A glutamine on an exposed loop, just after a run of three glycines, is the landmark of this site on a bacterial DUF433 domain-containing protein. Beside it lie helices rich in acidic side chains. The binder is an antibody Fv, numbered sequentially along each chain. All structures and binding effects here are computed, and none has been measured.

Target sequence: MTSIATVVHSNPDILGGAPVFVGTRVPVRALIDYLGGGQPLSEFLEDFPSVTREQAVAAHEQMISFFNFSAPKPCYTEEPRTTE

Starting design: VH: QVQLQQSDAELVKPGASVKISCKASGYTSTDSFMHWVKQKPEQGLEWIGYIYLEFGITKYNEKFKGKATLTADKSSSTAYMQLNSLTSEDSAVYFCKMGAYMYWGQGTTLTVSS VL: DIVMTQSQKFMSTSLGNRVSVTCKASQNVNYRLAWFQQKPGQSPKTLIYSASNRASGVPDRFTGSGSGTDFTLTINNVQSEDLAEYFCQQFNSRPYTFGGGTKLEIK

Predicted starting complex, target first:
Amino acid sequence: MTSIATVVHSNPDILGGAPVFVGTRVPVRALIDYLGGGQPLSEFLEDFPSVTREQAVAAHEQMISFFNFSAPKPCYTEEPRTTE
Amino acid sequence: QVQLQQSDAELVKPGASVKISCKASGYTSTDSFMHWVKQKPEQGLEWIGYIYLEFGITKYNEKFKGKATLTADKSSSTAYMQLNSLTSEDSAVYFCKMGAYMYWGQGTTLTVSS
Amino acid sequence: DIVMTQSQKFMSTSLGNRVSVTCKASQNVNYRLAWFQQKPGQSPKTLIYSASNRASGVPDRFTGSGSGTDFTLTINNVQSEDLAEYFCQQFNSRPYTFGGGTKLEIK
Repeated sequence: MTSIATVVHSNPDILGGAPVFVGTRVPVRALIDYLGGGQPLSEFLEDFPSVTREQAVAAHEQMISFFNFSAPKPCYTEEPRTTE
Repeated sequence: QVQLQQSDAELVKPGASVKISCKASGYTSTDSFMHWVKQKPEQGLEWIGYIYLEFGITKYNEKFKGKATLTADKSSSTAYMQLNSLTSEDSAVYFCKMGAYMYWGQGTTLTVSS
Repeated sequence: DIVMTQSQKFMSTSLGNRVSVTCKASQNVNYRLAWFQQKPGQSPKTLIYSASNRASGVPDRFTGSGSGTDFTLTINNVQSEDLAEYFCQQFNSRPYTFGGGTKLEIK
């Protein structure tokens, strides 16, 4: 249904081509950093209000799927919430 | 492994400002936030705020807005906390902490004395 | 602000005993809780993150448990080097508040 291409894209005129959330200038790197640094998803969404919860959840689920369970778990991760 | 080295102890007069540094070595991208914590004897630990190093985004405990200003220099992997309009209530040990869970600096003792 | 309560300000024990330090949050903090150890004259050291995950280099006699509002740090087989103050901190919502601390004494 929702593919990564509908939530994340790269444009060389935006942050040198870094992956950003569609319709924003917010790099996907920021989501990775917030969640990896111990911040809850709700704080990411508060700090980057142009990103929707649906976009953040879709991008995060893709990253979880890419890092299959055979890899070591990171020190800290948060699963996206569908409600606050 | 990350190591955090803070600047030396400070003895200052009321009304002055001080800038405490915290230099990270061995930094990884998963620890992108520098937190600052105040510790006073008998009053415990207080979270001051953090800086998101990659983008310079700061968030403060409301109690410390106007008192503390957080900055960073990515090229030197150094974070800074400036404390303004110092009073005796600002006398404390101040820690930097990388990320929510990982590493603490050695602390910087600030003494504000008349 | 979320209030973190450590109801035991002091605890006393003997070498080899098992002790439990408790921390209670005024609101649900999910698993976003860490435990720190601070020995006299030193900076804090991270023991447990995400409620139950032991930080690198922490002996397995330290275990964290709980979720939501009620959390426990358990120290099995207490050693002389465990003489310290133990703090919890929540990371669920800003400001990231600390518990008041529990000082562990060894008879």

The starting design is the current lead until a candidate improves on it. The first mutation is heavy-chain phenylalanine 33 to tryptophan, in CDR-H1, where the phenylalanine rests against the target's Asp33, Tyr34 and Gln39. Predicted affinity falls. The candidate cannot be placed reliably on the target, so crowding by the larger ring is only a guess.

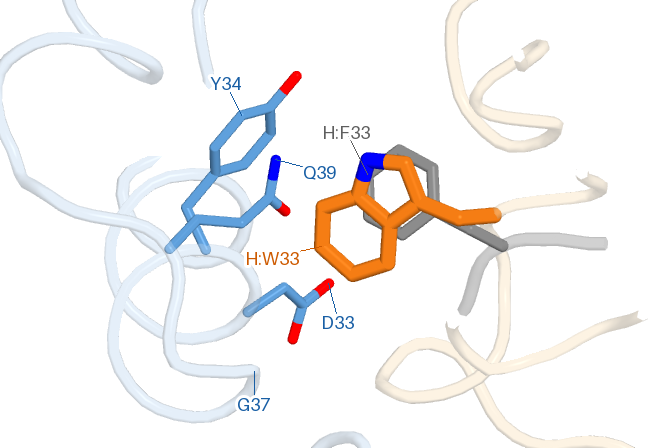
Heavy-chain phenylalanine 33 to tryptophan near target Asp33, Tyr34 and Gln39, with the old side chain gray, the new one orange and the target blue. In every panel, a dashed line is a polar contact in that particular model; only those that persist from model to model count as bonds in the text.

Heavy-chain serine 29 to histidine alters a CDR-H1 residue that grazes the target's Arg29 and Asp33. Predicted affinity holds steady. The pose shifts and the histidine hydrogen bonds to Arg29, but a bond at the rim may gain little over bonding to water.

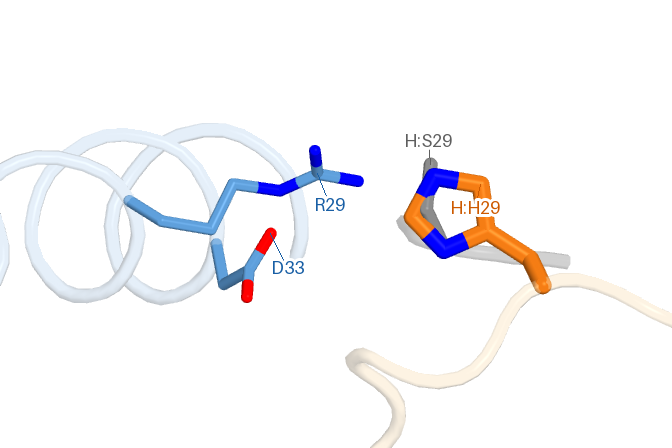
Heavy-chain serine 29 to histidine beside target Arg29 and Asp33.

In CDR-L3, light-chain arginine 94 to lysine replaces a residue that forms salt bridges with the target's Glu43, Glu46 and Asp47. There is little change in predicted affinity. Lysine pairs only with Glu43 in a shifted pose, and heavy-chain Tyr50 gains a hydrogen bond to that glutamate. Keeping the positive charge may be enough.

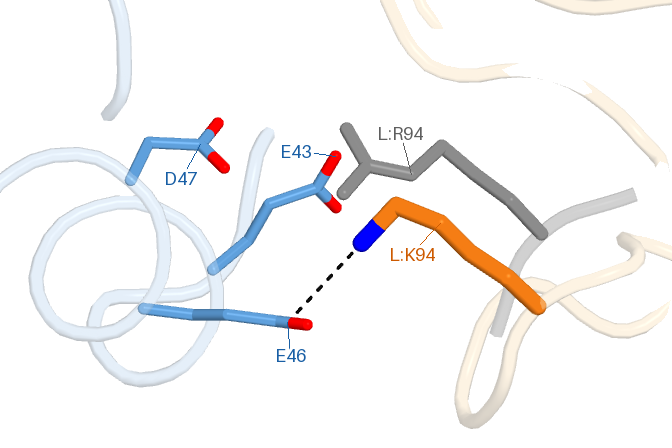
Light-chain arginine 94 to lysine with target Glu43, Glu46 and Asp47.

Light-chain phenylalanine 91 to tyrosine adds a hydroxyl to a CDR-L3 ring that only brushes the target's Pro40. Predicted affinity rises, and this candidate becomes the current lead. The pose adjusts and the tyrosine lightly meets Gly38 and Pro40, contacts too faint to explain the gain.

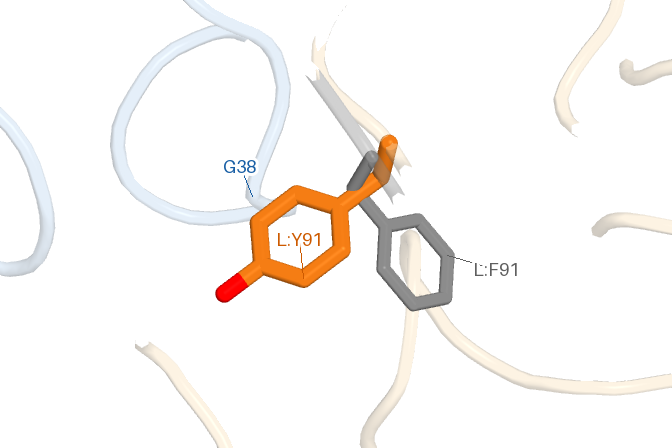
Light-chain phenylalanine 91 to tyrosine near target Gly38.

Next comes heavy-chain alanine 100 to isoleucine, in CDR-H3. The alanine lies against the target's Gly38 and makes a backbone-to-backbone hydrogen bond with Gly37. Predicted affinity stays level. Isoleucine loses that bond as the pose moves but contacts Gly38 and Gln39, so added packing may offset the loss.

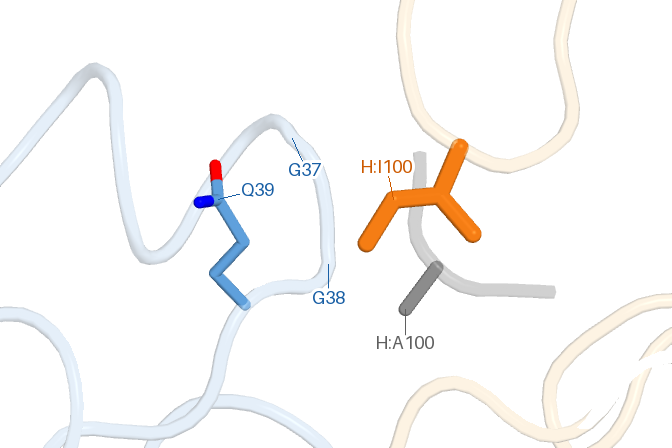
Heavy-chain alanine 100 to isoleucine against target Gly37, Gly38 and Gln39.

Light-chain tyrosine 91 to arginine exchanges the ring skimming the target's Gly38 and Pro40 for a flexible, charged side chain. The candidate matches the current lead in predicted affinity. Arginine hydrogen bonds to Gln39, while heavy-chain Phe33 slips off target Asp33, perhaps an even trade.

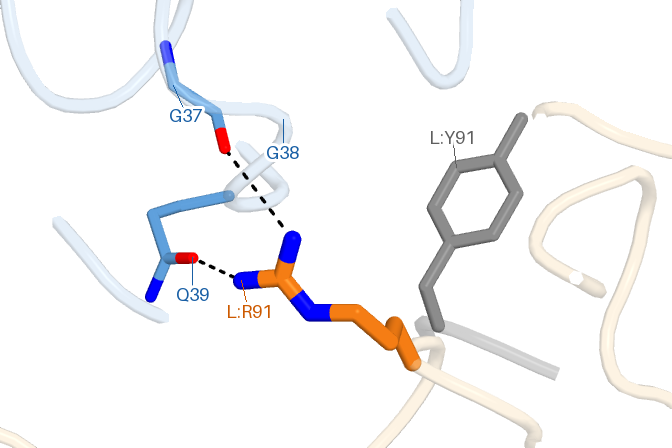
Light-chain tyrosine 91 to arginine beside target Gly37, Gly38 and Gln39.

Heavy-chain tyrosine 52 to valine shortens a CDR-H2 residue that covers the target's Ala30, Asp33 and Tyr34 and hydrogen bonds to Asp33. Predicted affinity falls. Valine reaches only Tyr34, and the pose shifts. It probably lacks both the surface and the hydroxyl that suit this helix face.

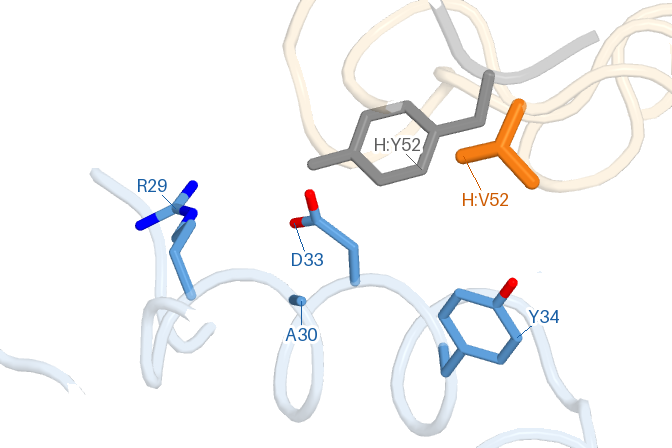
Heavy-chain tyrosine 52 to valine facing target Ala30, Asp33 and Tyr34.

Heavy-chain tyrosine 52 to tryptophan puts a larger ring on the same patch of target Ala30, Asp33 and Tyr34. Here too, predicted affinity falls. Tryptophan contacts Ala30, Tyr34 and Phe48, and new hydrogen bonds form elsewhere, yet both it and heavy-chain Phe33 lose Asp33. Valine has the same defect, which suggests that engaging this aspartate matters more than bulk.

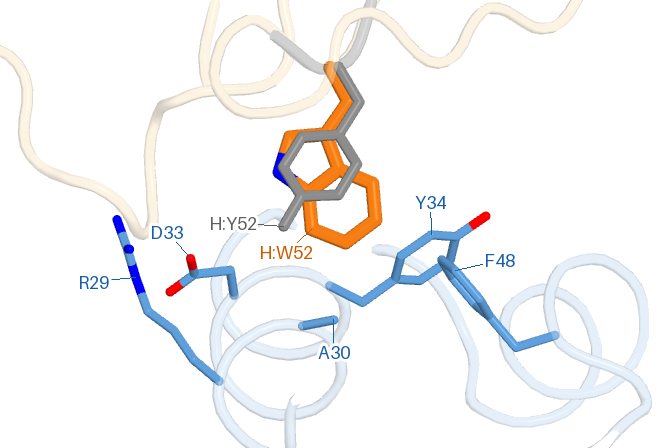
Heavy-chain tyrosine 52 to tryptophan among target Ala30, Asp33, Tyr34 and Phe48.

Nearby in CDR-H2, heavy-chain glutamate 54 to phenylalanine changes a residue in marginal contact with the target's Arg29 and Asp33. Predicted affinity rises, making this the current lead. In the adjusted pose the ring lies against Arg29. Aromatic faces pair well with arginine, and removing a negative charge near Asp33 may also help.

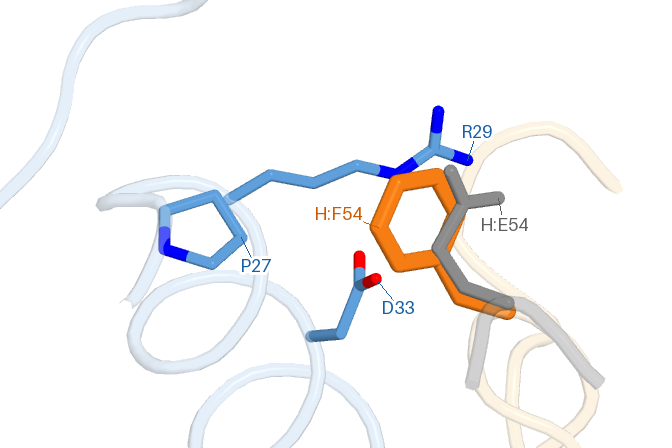
Heavy-chain glutamate 54 to phenylalanine near target Pro27, Arg29 and Asp33.

Light-chain tyrosine 31 to asparagine affects a CDR-L1 residue with no persistent hold on the target. Predicted affinity is essentially unchanged. Although the pose moves, asparagine finds no lasting partner either, so little seems to be at stake.

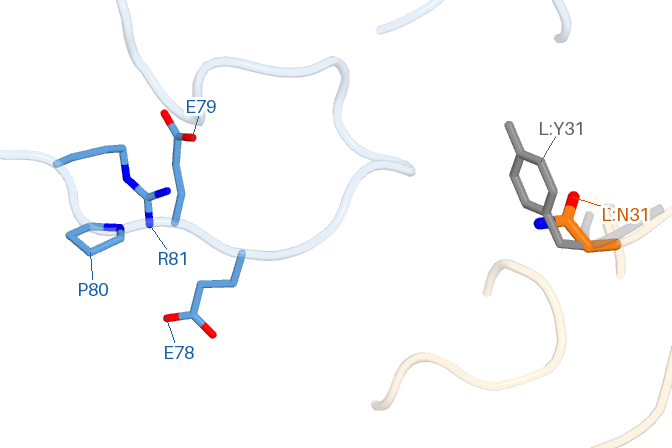
Light-chain tyrosine 31 to asparagine near target Glu78, Glu79, Pro80 and Arg81.

Heavy-chain alanine 100 to arginine brings length and charge to the residue that touches the target's Gly38 and bonds to the Gly37 backbone. Predicted affinity falls. Arginine touches Gly37 without the backbone bond, and heavy-chain Met102 loses Gly37. The glycine loop offers no counter-charge, and a long side chain may disturb the close approach.

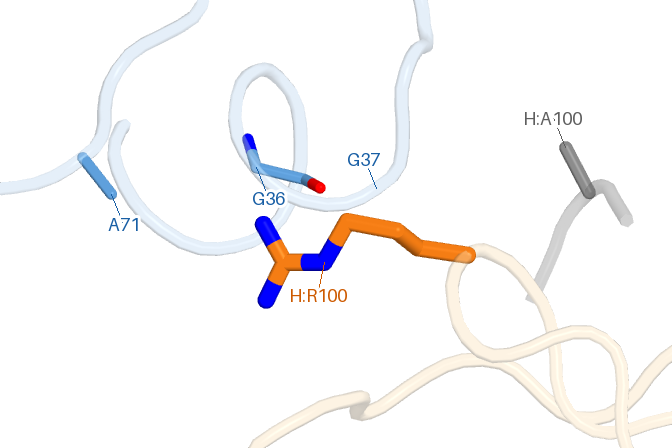
Heavy-chain alanine 100 to arginine by target Gly36 and Gly37.

One position along, heavy-chain tyrosine 101 to glutamine removes a ring that scarcely reaches the target's Gly38. The result is a fall in predicted affinity. Glutamine makes no stable contact, and the flanking heavy-chain Ala100 and Met102 both let go of the glycine loop. The tyrosine likely supports the shape of CDR-H3, a role its own contacts would not reveal.

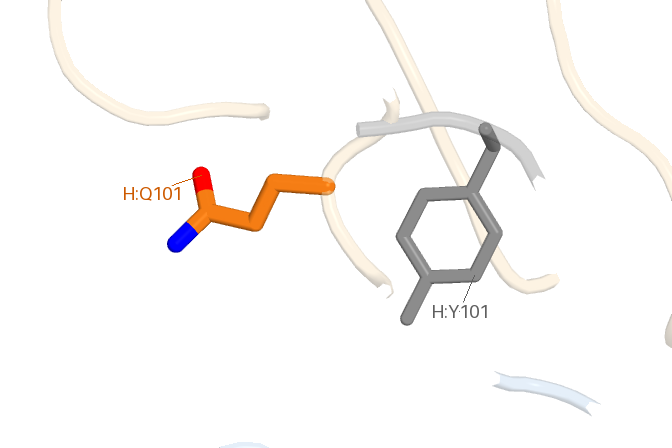
Heavy-chain tyrosine 101 to glutamine, with no target residue close enough to draw.

Heavy-chain phenylalanine 33 to histidine places a smaller, polar ring against the target's Asp33, Tyr34 and Gln39. Predicted affinity rises, and the candidate takes over as the current lead. Histidine keeps those contacts and adds a hydrogen bond to Gln39, although heavy-chain Ser32 loses its bond to Asp33 and light-chain Tyr96 its bond to Gln39. Given the tryptophan result, a compact ring with a bonding group seems to fit best.

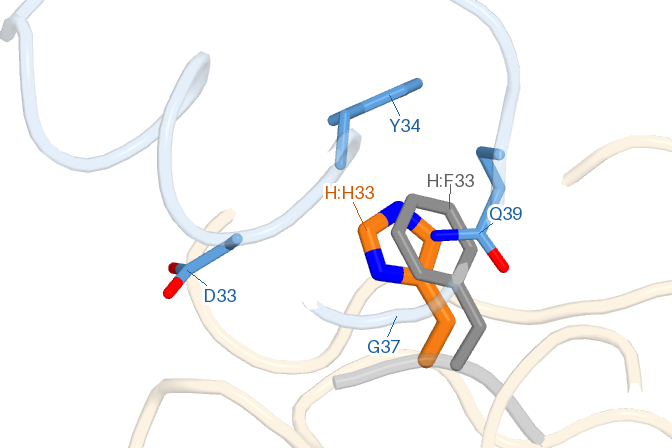
Heavy-chain phenylalanine 33 to histidine with target Asp33, Tyr34 and Gln39.

With heavy-chain alanine 100 to lysine, we return to the residue seated on the target's Gly37 and Gly38. Predicted affinity falls. Lysine touches Gly37 but loses the backbone bond, heavy-chain Met102 leaves Gly37, and heavy-chain His35 and His33 lose Gln39 and Asp33 respectively. Isoleucine is tolerated without that backbone bond, so length or charge is the likelier problem.

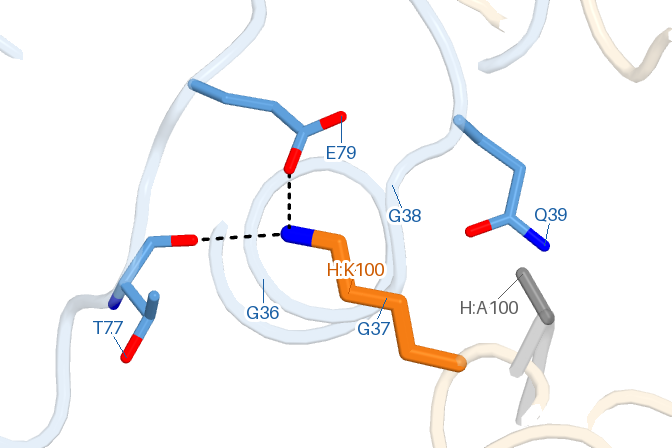
Heavy-chain alanine 100 to lysine beside target Gly37, Gly38 and Gln39.

Light-chain arginine 94 to lysine is now tried in the current lead, where arginine rests on the target's Glu43 and pairs with Glu46 and Asp47. Predicted affinity hardly moves. Lysine keeps the Glu43 contact and the Glu46 salt bridge, again suggesting that either positive side chain serves this acidic helix.

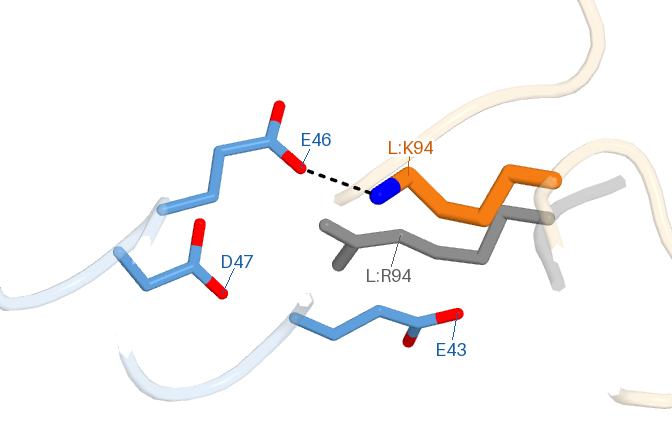
Light-chain arginine 94 to lysine facing target Glu43, Glu46 and Asp47.

Heavy-chain aspartate 31 to serine removes a CDR-H1 charge that has no regular partner on the target. Predicted affinity remains about the same. Serine is equally unengaged, as expected of a position that probably faces solvent.

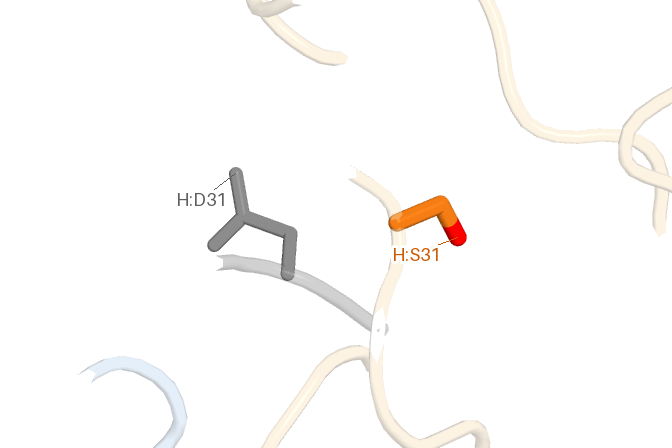
Heavy-chain aspartate 31 to serine, with no target residue close enough to draw.

Light-chain tyrosine 91 to phenylalanine reverses an earlier mutation, at a residue now lightly touching the target's Gly38, Pro40, Glu43 and Glu78. Predicted affinity falls. Phenylalanine brushes only Pro40, and heavy-chain His33 loses Asp33 and its bond to Gln39. A new salt bridge from heavy-chain Asp31 to target Arg29 does not make up the difference. Since arginine is tolerated here, a polar tip may help seat the interface.

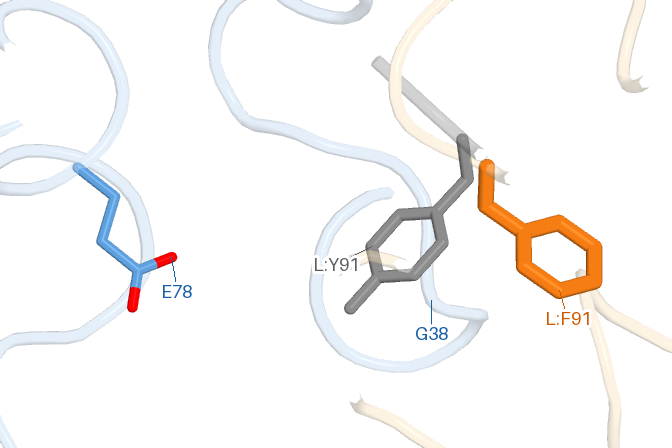
Light-chain tyrosine 91 to phenylalanine near target Gly38 and Glu78.

Light-chain arginine 32 to tyrosine changes a CDR-L1 residue that contacts the target's Pro40 and Glu78 and forms a salt bridge with Glu79. Predicted affinity is comparable. In a shifted pose, tyrosine keeps Pro40 and hydrogen bonds to the Cys75 backbone, which plausibly replaces the lost charge pairing.

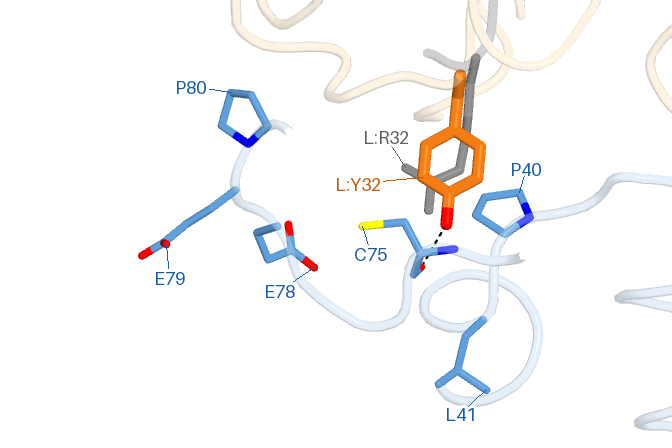
Light-chain arginine 32 to tyrosine among target Pro40, Cys75, Glu78 and Glu79.

The best design overall carries light-chain phenylalanine 91 to tyrosine, heavy-chain glutamate 54 to phenylalanine and heavy-chain phenylalanine 33 to histidine. Its predicted affinity is far above that of the starting design, though the modelled interface is only moderately certain.

Final design: VH: QVQLQQSDAELVKPGASVKISCKASGYTSTDSHMHWVKQKPEQGLEWIGYIYLFFGITKYNEKFKGKATLTADKSSSTAYMQLNSLTSEDSAVYFCKMGAYMYWGQGTTLTVSS VL: DIVMTQSQKFMSTSLGNRVSVTCKASQNVNYRLAWFQQKPGQSPKTLIYSASNRASGVPDRFTGSGSGTDFTLTINNVQSEDLAEYFCQQYNSRPYTFGGGTKLEIK

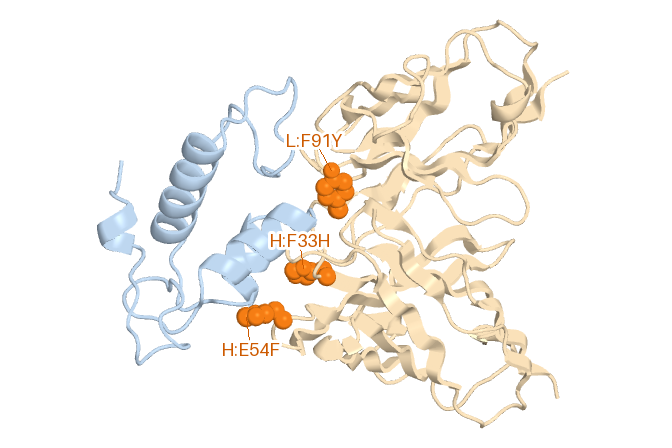
The final complex, with the target pale blue, the binder pale orange and the side chains that differ from the start as orange spheres.

The predictions favor a binder that surrounds the target's Gln39 with polar partners and covers the helix bearing Asp33 and Tyr34 with well-fitted rings. In the heavy chain, that means histidine at 33, tyrosine at 52 to bond with Asp33, and phenylalanine at 54 against Arg29. The glycine loop suits an uncharged heavy-chain residue 100, with Tyr101 kept beside it. In the light chain, position 91 prefers a polar tip, and either arginine or lysine at 94 complements the acidic helix.

The predictions disfavor tryptophan at heavy-chain 33 or 52, valine at 52, long positive side chains at 100 and glutamine at 101, as well as phenylalanine at light-chain 91. Across these candidates, a new contact often brings no predicted gain when established ones are lost.